Researcher: The target is a CRAL-TRIO domain-containing protein from Etheostoma spectabile.

Target sequence: MQVIRPYLRVITHGGYYGEGLNAIIVFSACYLPDSSCPDYHYIMENLFLFVVSSLEMLVAEDYLIIYMNGATPRSKMPGISWLKKCYQMIDRRLRKNLKSLVIAHPTWFIRTVLAISRPFISVKFMSKIQYVHSLDELAEIVSMEQVHVPECVVQ

Starting minibinder: GDDDDKERLLRALERLKESAEDSGGSDTAKQIYSIVGPILKESKNFEEFKEGLEEIAEELEEVAEDSDENREYWETLIRLIRALLDALN

Backbone model:
Amino acid sequence: MQVIRPYLRVITHGGYYGEGLNAIIVFSACYLPDSSCPDYHYIMENLFLFVVSSLEMLVAEDYLIIYMNGATPRSKMPGISWLKKCYQMIDRRLRKNLKSLVIAHPTWFIRTVLAISRPFISVKFMSKIQYVHSLDELAEIVSMEQVHVPECVVQ
Amino acid sequence: GDDDDKERLLRALERLKESAEDSGGSDTAKQIYSIVGPILKESKNFEEFKEGLEEIAEELEEVAEDSDENREYWETLIRLIRALLDALN
């Protein structure tokens, strides 16, 4: 776990919305390691375990995930294998309480990954995915009071 | 020039459609277009398009190596994208 210490802010709790009943989980892709990073695959394996551990706390809560894709260069985009493992874990264990997966500032890569994965994504999970193209649109969905927005996304 | 590049792209995409239909019918053709379309839309020129296709092919190869599950599906997509890349060179 110490190898991932510089990247722990990739996943944060953004408070609650909907009369305090729904947790906000923020995944900020711009905080991921660059693919040129030494030991990249080892770091990403440990980050996957960290993300899993963070999300398992949500078994008893309704929650929404914000995938913050803004300001994320392609070299920091997670590979398809990594994203597939995250999807499988969420769909298998955590889908019941997931209200929505909001992908902010989508790029061609994220849209392509979804397209490749569509035959394997359950209908229920697919119905929970939506895109927003601005922080203003995101604010129409959730309370932004406690959502950490990376400085690079704001700029 | 630019007209030649556009003509080559259109011909390559038609060959891709035919290859995909031969491999798995209209469902496979629809799937490959849903992959290629976003890359084409976001690319500013042929080189960026080819780079995006190469990147997706490499990611799919990694997925296929990591899992035996649905290997034929991954390999079909890889083959079609690699054939498109060859047609663009």
């Amino acid at each position: 776990m110490q190898v991932i210490r510089p990247y722990l802010r990739v996943i944060t709790h953004g408070g609650y919305y909907g009369e305090g009943l729904n947790a906000i989980i923020v995944f900020s892709a711009c905080y991921l390691p660059d693919s040129s990073c030494p030991d990249y695959h080892y770091i990403m394996e440990n980050l996957f375990l960290f993300v899993v551990s963070s999300l398992e706390m949500l078994v008893a809560e309704d929650y929404l995930i914000i995938y913050m894709n803004g300001a994320t260069p392609r070299s920091k985009m997670p590979g398809i294998s990594w994203l597939k493992k995250c999807y499988q874990m969420i769909d298998r264990r955590l889908r019941k309480n997931l209200k929505s997966l909001v992908i902010a500032h989508p790029t061609w890569f994220i849209r392509t990954v979804l397209a490749i994965s569509r035959p394997f994504i359950s209908v229920k999970f697919m119905s929970k995915i939506q895109y927003v193209h601005s922080l203003d649109e995101l604010a129409e969905i959730v309370s932004m009071e406690q959502v950490h927005v990376p400085e690079c996304v704001v700029q | 020039g630019d007209d030649d590049d556009k003509e080559r792209l259109l011909r390559a995409l038609e060959r891709l459609k035919e290859s995909a239909e031969d491999s798995g019918g209209s469902d496979t053709a629809k799937q490959i277009y849903s992959i290629v379309g976003p890359i084409l839309k976001e690319s500013k020129n042929f080189e960026e398009f080819k780079e995006g296709l190469e990147e997706i092919a490499e990611e799919l190869e990694e997925v296929a190596e990591d899992s035996d599950e649905n290997r034929e599906y991954w390999e079909t997509l890889i083959r079609l994208i690699r054939a498109l890349l060859d047609a663009l060179n």

Modeller: All structures and binding outcomes here are predictions, with no measurements behind them.

Researcher: The first step is L to I at position 60, in the binder's third helix, where leucine rests against the target's I116. What happens?

Modeller: Predicted binding is essentially unchanged, so the starting design remains the parent, the best so far. Isoleucine also reaches I116. Elsewhere, binder P38 meets target W108 and binder E69 forms a salt bridge with target K84, without evident benefit.

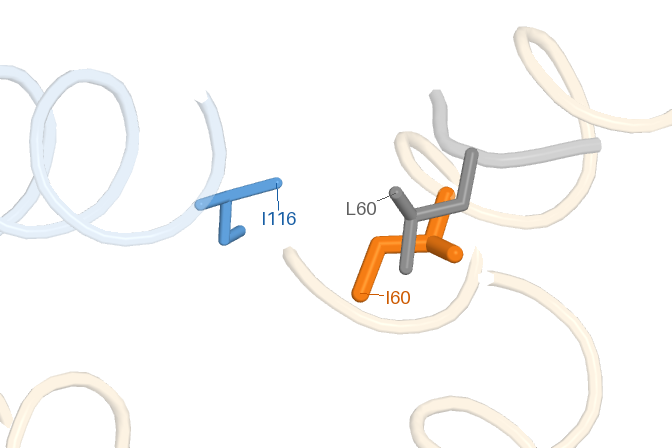
L to I at position 60 beside target I116, with the old side chain gray, the new one orange and target residues blue. Here and below, any dashes link polar atoms that lie close in one sampled model; some don't hold up in repeat predictions, and the text doesn't count them.

Researcher: What about I to Q at position 56 with N to I at position 70? I56, in helix 3, contacts target W108, F109 and T112; N70, in a loop, touches target F120.

Modeller: The pair scores far below the parent, with no reliable bound arrangement. Polar glutamine may suit the aromatic patch poorly, but either substitution could be responsible.

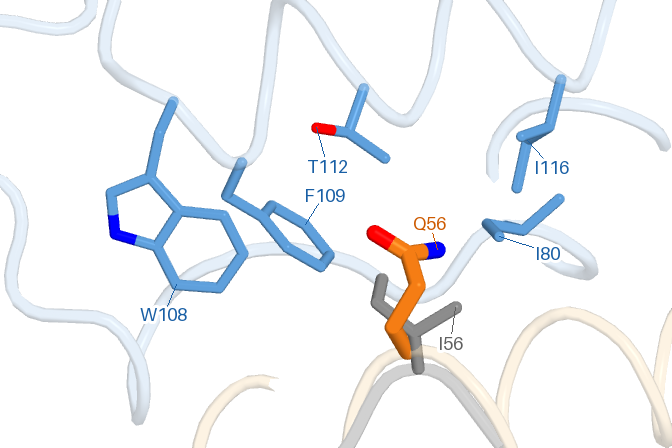
I to Q at position 56, near target W108, F109 and T112.

Researcher: Binder E59, in helix 3, lies against target I80 and hydrogen-bonds to its backbone. How does E to F at position 59 fare?

Modeller: Predicted binding is reduced, and the binder's placement becomes uncertain. Phenylalanine's side chain cannot make that hydrogen bond, which may explain the loss.

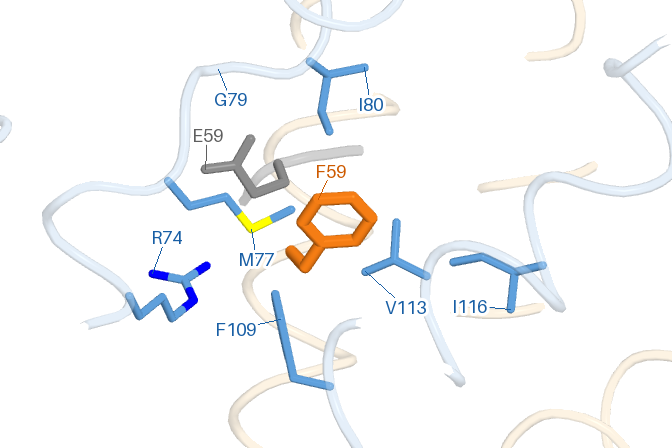
E to F at position 59, with target R74, G79, I80 and F109.

Researcher: And Y to F at position 73, in helix 4? The tyrosine contacts target P119 and F120 and hydrogen-bonds to the backbone of target I116.

Modeller: This is predicted to weaken binding, and no dependable pose emerges. Only the hydroxyl is removed, suggesting that its hydrogen bond helps anchor the binder.

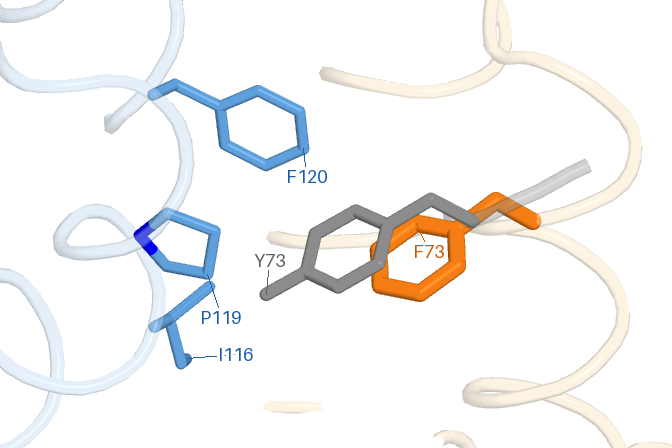
Y to F at position 73, beside target I116, P119 and F120.

Researcher: What does E to L at position 59 do, replacing the glutamate bonded to target I80?

Modeller: The predicted effect is negative, with no clear binding position. Both aromatic and aliphatic replacements fall short, so hydrophobic contact probably cannot make up for the carboxylate.

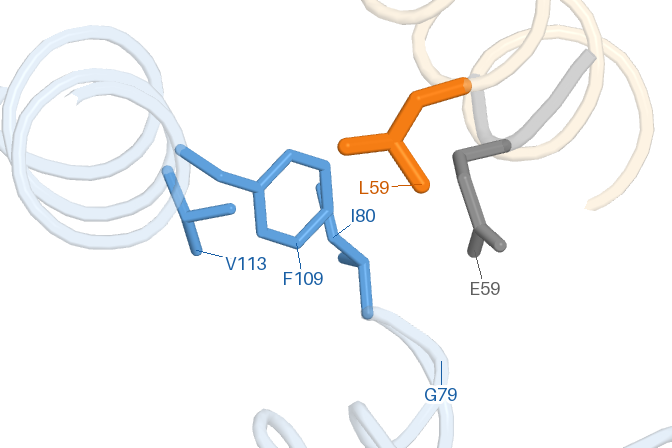
E to L at position 59, near target G79, I80 and F109.

Researcher: Take L to Y at position 60, where leucine touches target I116.

Modeller: Predicted binding is greatly reduced, and the complex is too uncertain to interpret. Since isoleucine is tolerated, tyrosine is probably too bulky or polar for this space.

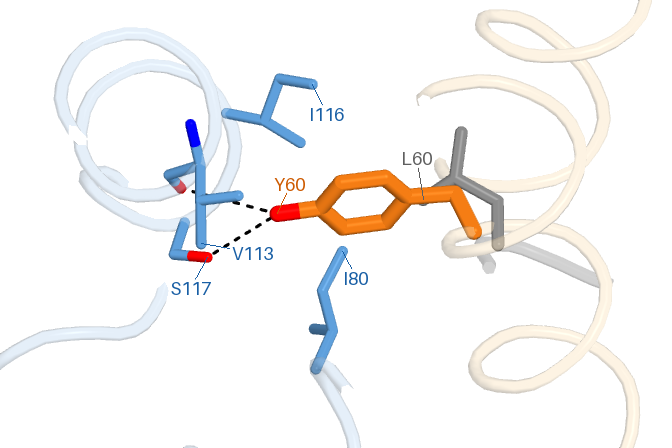
L to Y at position 60, among target I80, V113, I116 and S117.

Researcher: This step combines I to L at position 56 with Y to L at position 73. The isoleucine meets target W108, F109 and T112; the tyrosine meets target I116, P119 and F120.

Modeller: Together they are predicted to diminish binding sharply. There is no trustworthy pose, and this step alone cannot separate their effects.

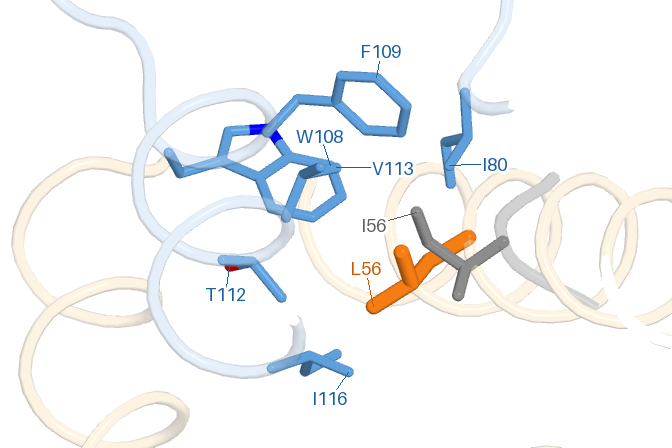
I to L at position 56, with target W108, F109 and T112.

Researcher: And Y to L at position 73 alone, starting from the same tyrosine contacts?

Modeller: It also scores far below the parent, without a settled pose. Leucine costs more than phenylalanine, suggesting that the ring matters as well as the hydroxyl. This substitution could account for the pair's loss, leaving leucine at binder position 56 unresolved.

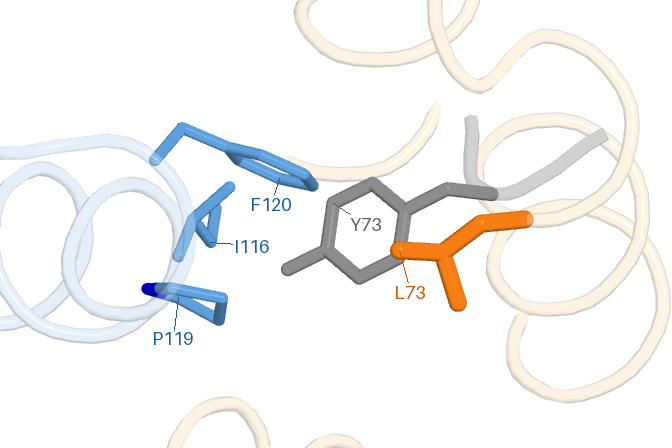
Y to L at position 73, near target I116, P119 and F120.

Researcher: In helix 2, binder I35 sits against target T112 and I116. What comes of I to Y at position 35?

Modeller: Predicted binding is reduced, so the starting design is still the parent. The variant cannot be placed reliably; perhaps the larger ring crowds the target's helix.

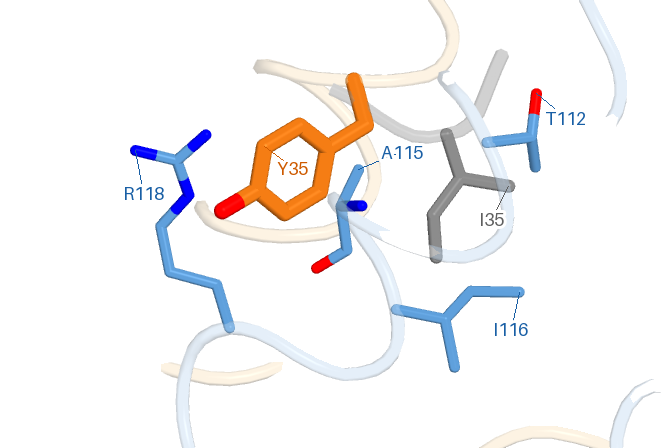
I to Y at position 35, overlaid on the earlier design's pose, with target T112, A115, I116 and R118.

Researcher: How about G to N at position 52, in helix 3? The glycine only grazes target W108.

Modeller: Predicted binding is improved, and this becomes the parent. Asparagine lies against W108 and hydrogen-bonds to target R74, so the gain plausibly comes from reaching groups that glycine, lacking a side chain, cannot engage.

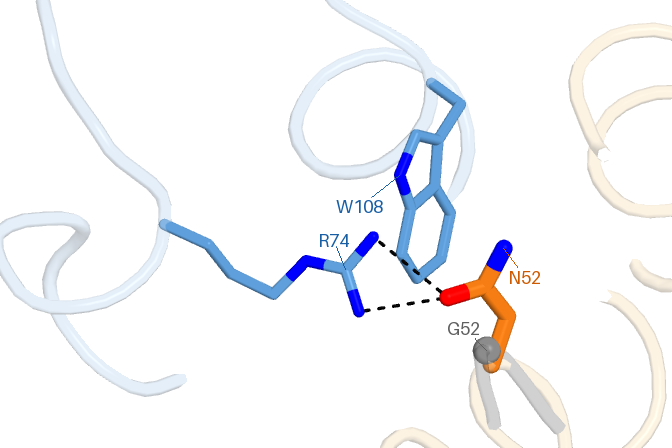
G to N at position 52, with target R74 and W108.

Researcher: Binder E42, in helix 2, also contacts target W108. What does E to Y at position 42 give?

Modeller: It scores about level with the parent and is not kept. Tyrosine touches the same tryptophan, and an aromatic ring apparently adds little here.

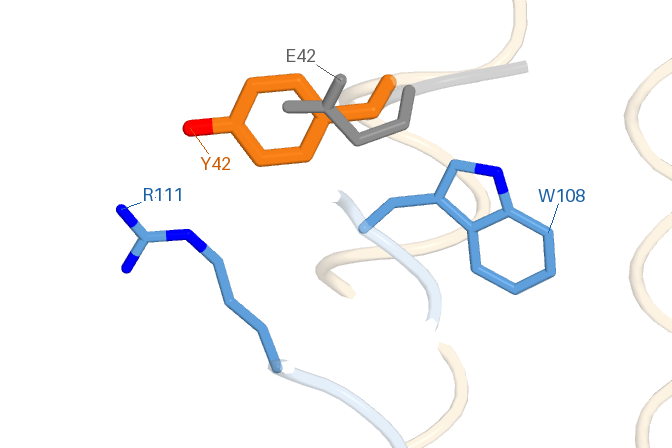
E to Y at position 42, near target W108 and R111.

Researcher: Next is E to D at position 55, in helix 3. The glutamate lies along target R74 and forms a salt bridge with it.

Modeller: The predicted effect is positive, and the substitution is carried forward. Aspartate keeps the salt bridge and contacts target W108, while binder I39 reaches target T112. The shorter acid may let the surfaces fit more closely.

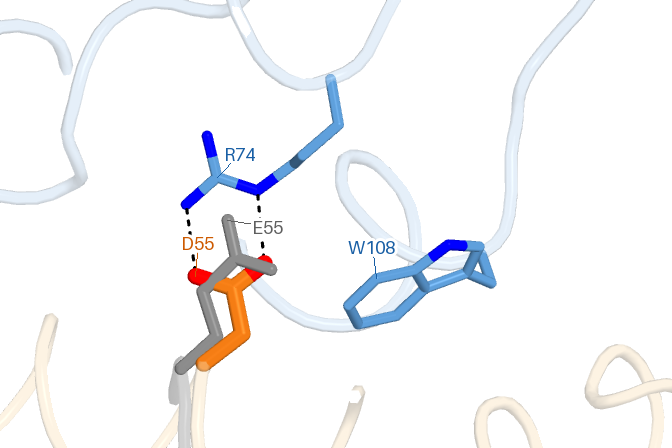
E to D at position 55, beside target R74 and W108.

Researcher: And P to I at position 38? This proline in helix 2 makes only glancing contact with target W108 and T112.

Modeller: That is predicted to strengthen binding and joins the parent. Isoleucine rests against target R111. Removing proline also restores a backbone hydrogen-bond donor, so a more regular helix may contribute.

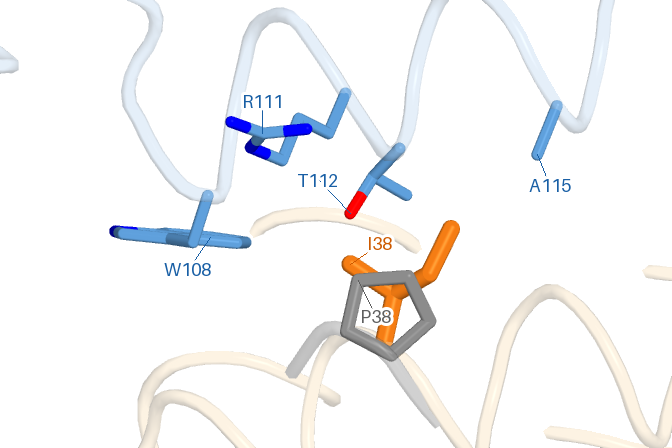
P to I at position 38, among target W108, R111, T112 and A115.

Researcher: In this parent, binder I35 contacts target I116. What about I to V at position 35?

Modeller: It scores below the parent, so isoleucine stays. Valine touches both T112 and I116 on the target, so the contacts don't explain the drop. With tyrosine also disfavored, isoleucine's intermediate size may fit best.

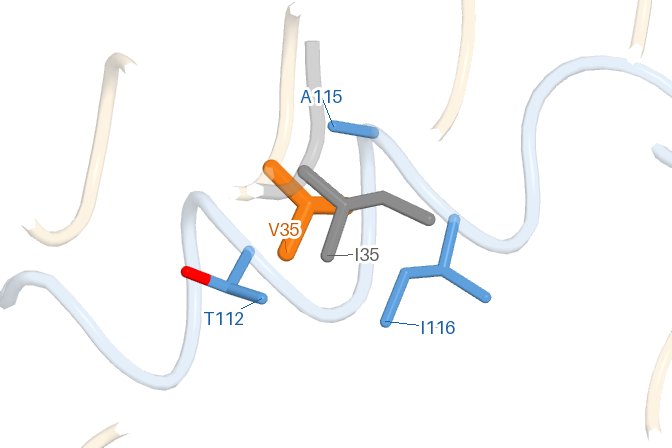
I to V at position 35, near target T112, A115 and I116.

Researcher: Now helix 2 takes S to E at position 34 and E to D at position 42. The serine just brushes target A115, and the glutamate leans on target W108.

Modeller: The combination is predicted to boost binding, and both are kept. Binder E34 contacts A115 and forms a salt bridge with target R118. Binder D42 stays against W108, and binder D55's contact there, which comes and goes, is present again. The new charge pair is a plausible cause, but neither substitution is isolated.

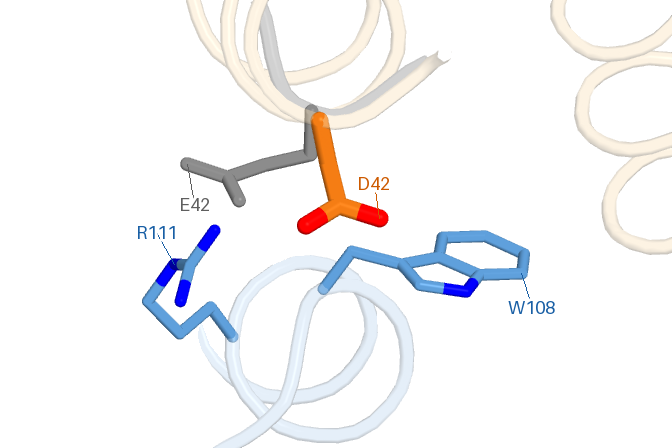
E to D at position 42, with target W108 and R111.

Researcher: What follows from D to E at position 3, in helix 1, where aspartate has no consistent contact with the target?

Modeller: Predicted binding is about the same, and the parent stands. Glutamate finds no lasting partner either, as expected away from the interface.

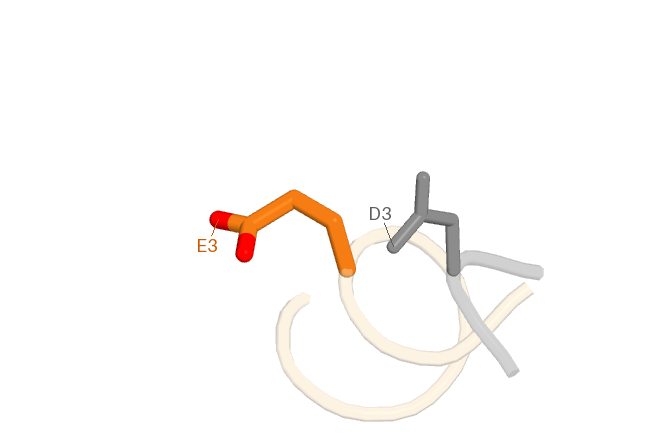
D to E at position 3, with no target residue close enough to show.

Researcher: Binder I39, in helix 2, touches target W108. How does I to V at position 39 compare?

Modeller: It is predicted to weaken binding and is dropped. Valine still meets W108, and binder I35 gains contact with target T112, but binder D55 loses its contact with W108. The smaller side chain may loosen the fit around that tryptophan.

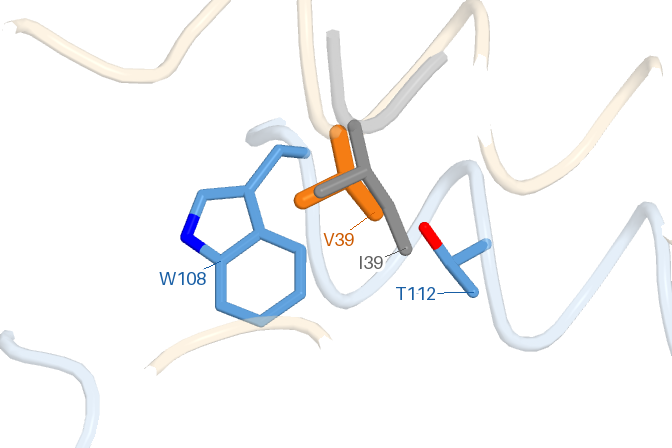
I to V at position 39, beside target W108 and T112.

Researcher: Which design is best overall?

Modeller: The one carrying S to E at position 34, P to I at 38, E to D at 42, G to N at 52 and E to D at 55. Its predicted binding is greatly improved over the start, and its interface is modelled with confidence.

Final sequence: GDDDDKERLLRALERLKESAEDSGGSDTAKQIYEIVGIILKDSKNFEEFKENLEDIAEELEEVAEDSDENREYWETLIRLIRALLDALN

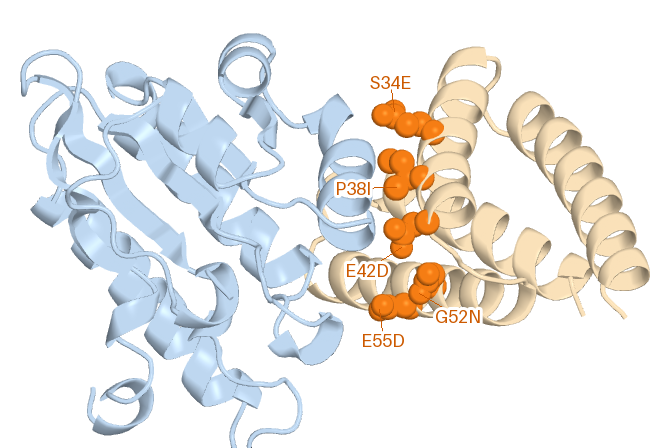
The final complex, with the target pale blue, the binder pale orange and side chains that differ from the start as orange spheres.

Researcher: So what does this target want from a binder?

Modeller: The predictions favor surrounding target W108, here with the binder's hydrophobic I38, I39 and I56 and its short, polar D42, N52 and D55. Against target I116, they favor medium-sized aliphatic side chains: isoleucine at binder position 35, and leucine or isoleucine at 60. Binder position 73 does best with tyrosine, its ring against target P119 and F120 and its hydroxyl bonded to the target's backbone.

Acidic side chains complement the target's arginines. In the final model, binder E34 pairs with R118, and binder D55 and E59 with R74; E59 also keeps its bond to target I80, whereas N52 no longer bonds to R74. Binder Q31, V63, D66, N70 and W74 complete the interface, though their individual preferences are unknown.

The predictions disfavor hydrophobic replacements at binder position 59, losing the tyrosine at 73, tyrosine at 35 or 60, valine at 35 or 39, and keeping proline at 38 or glycine at 52.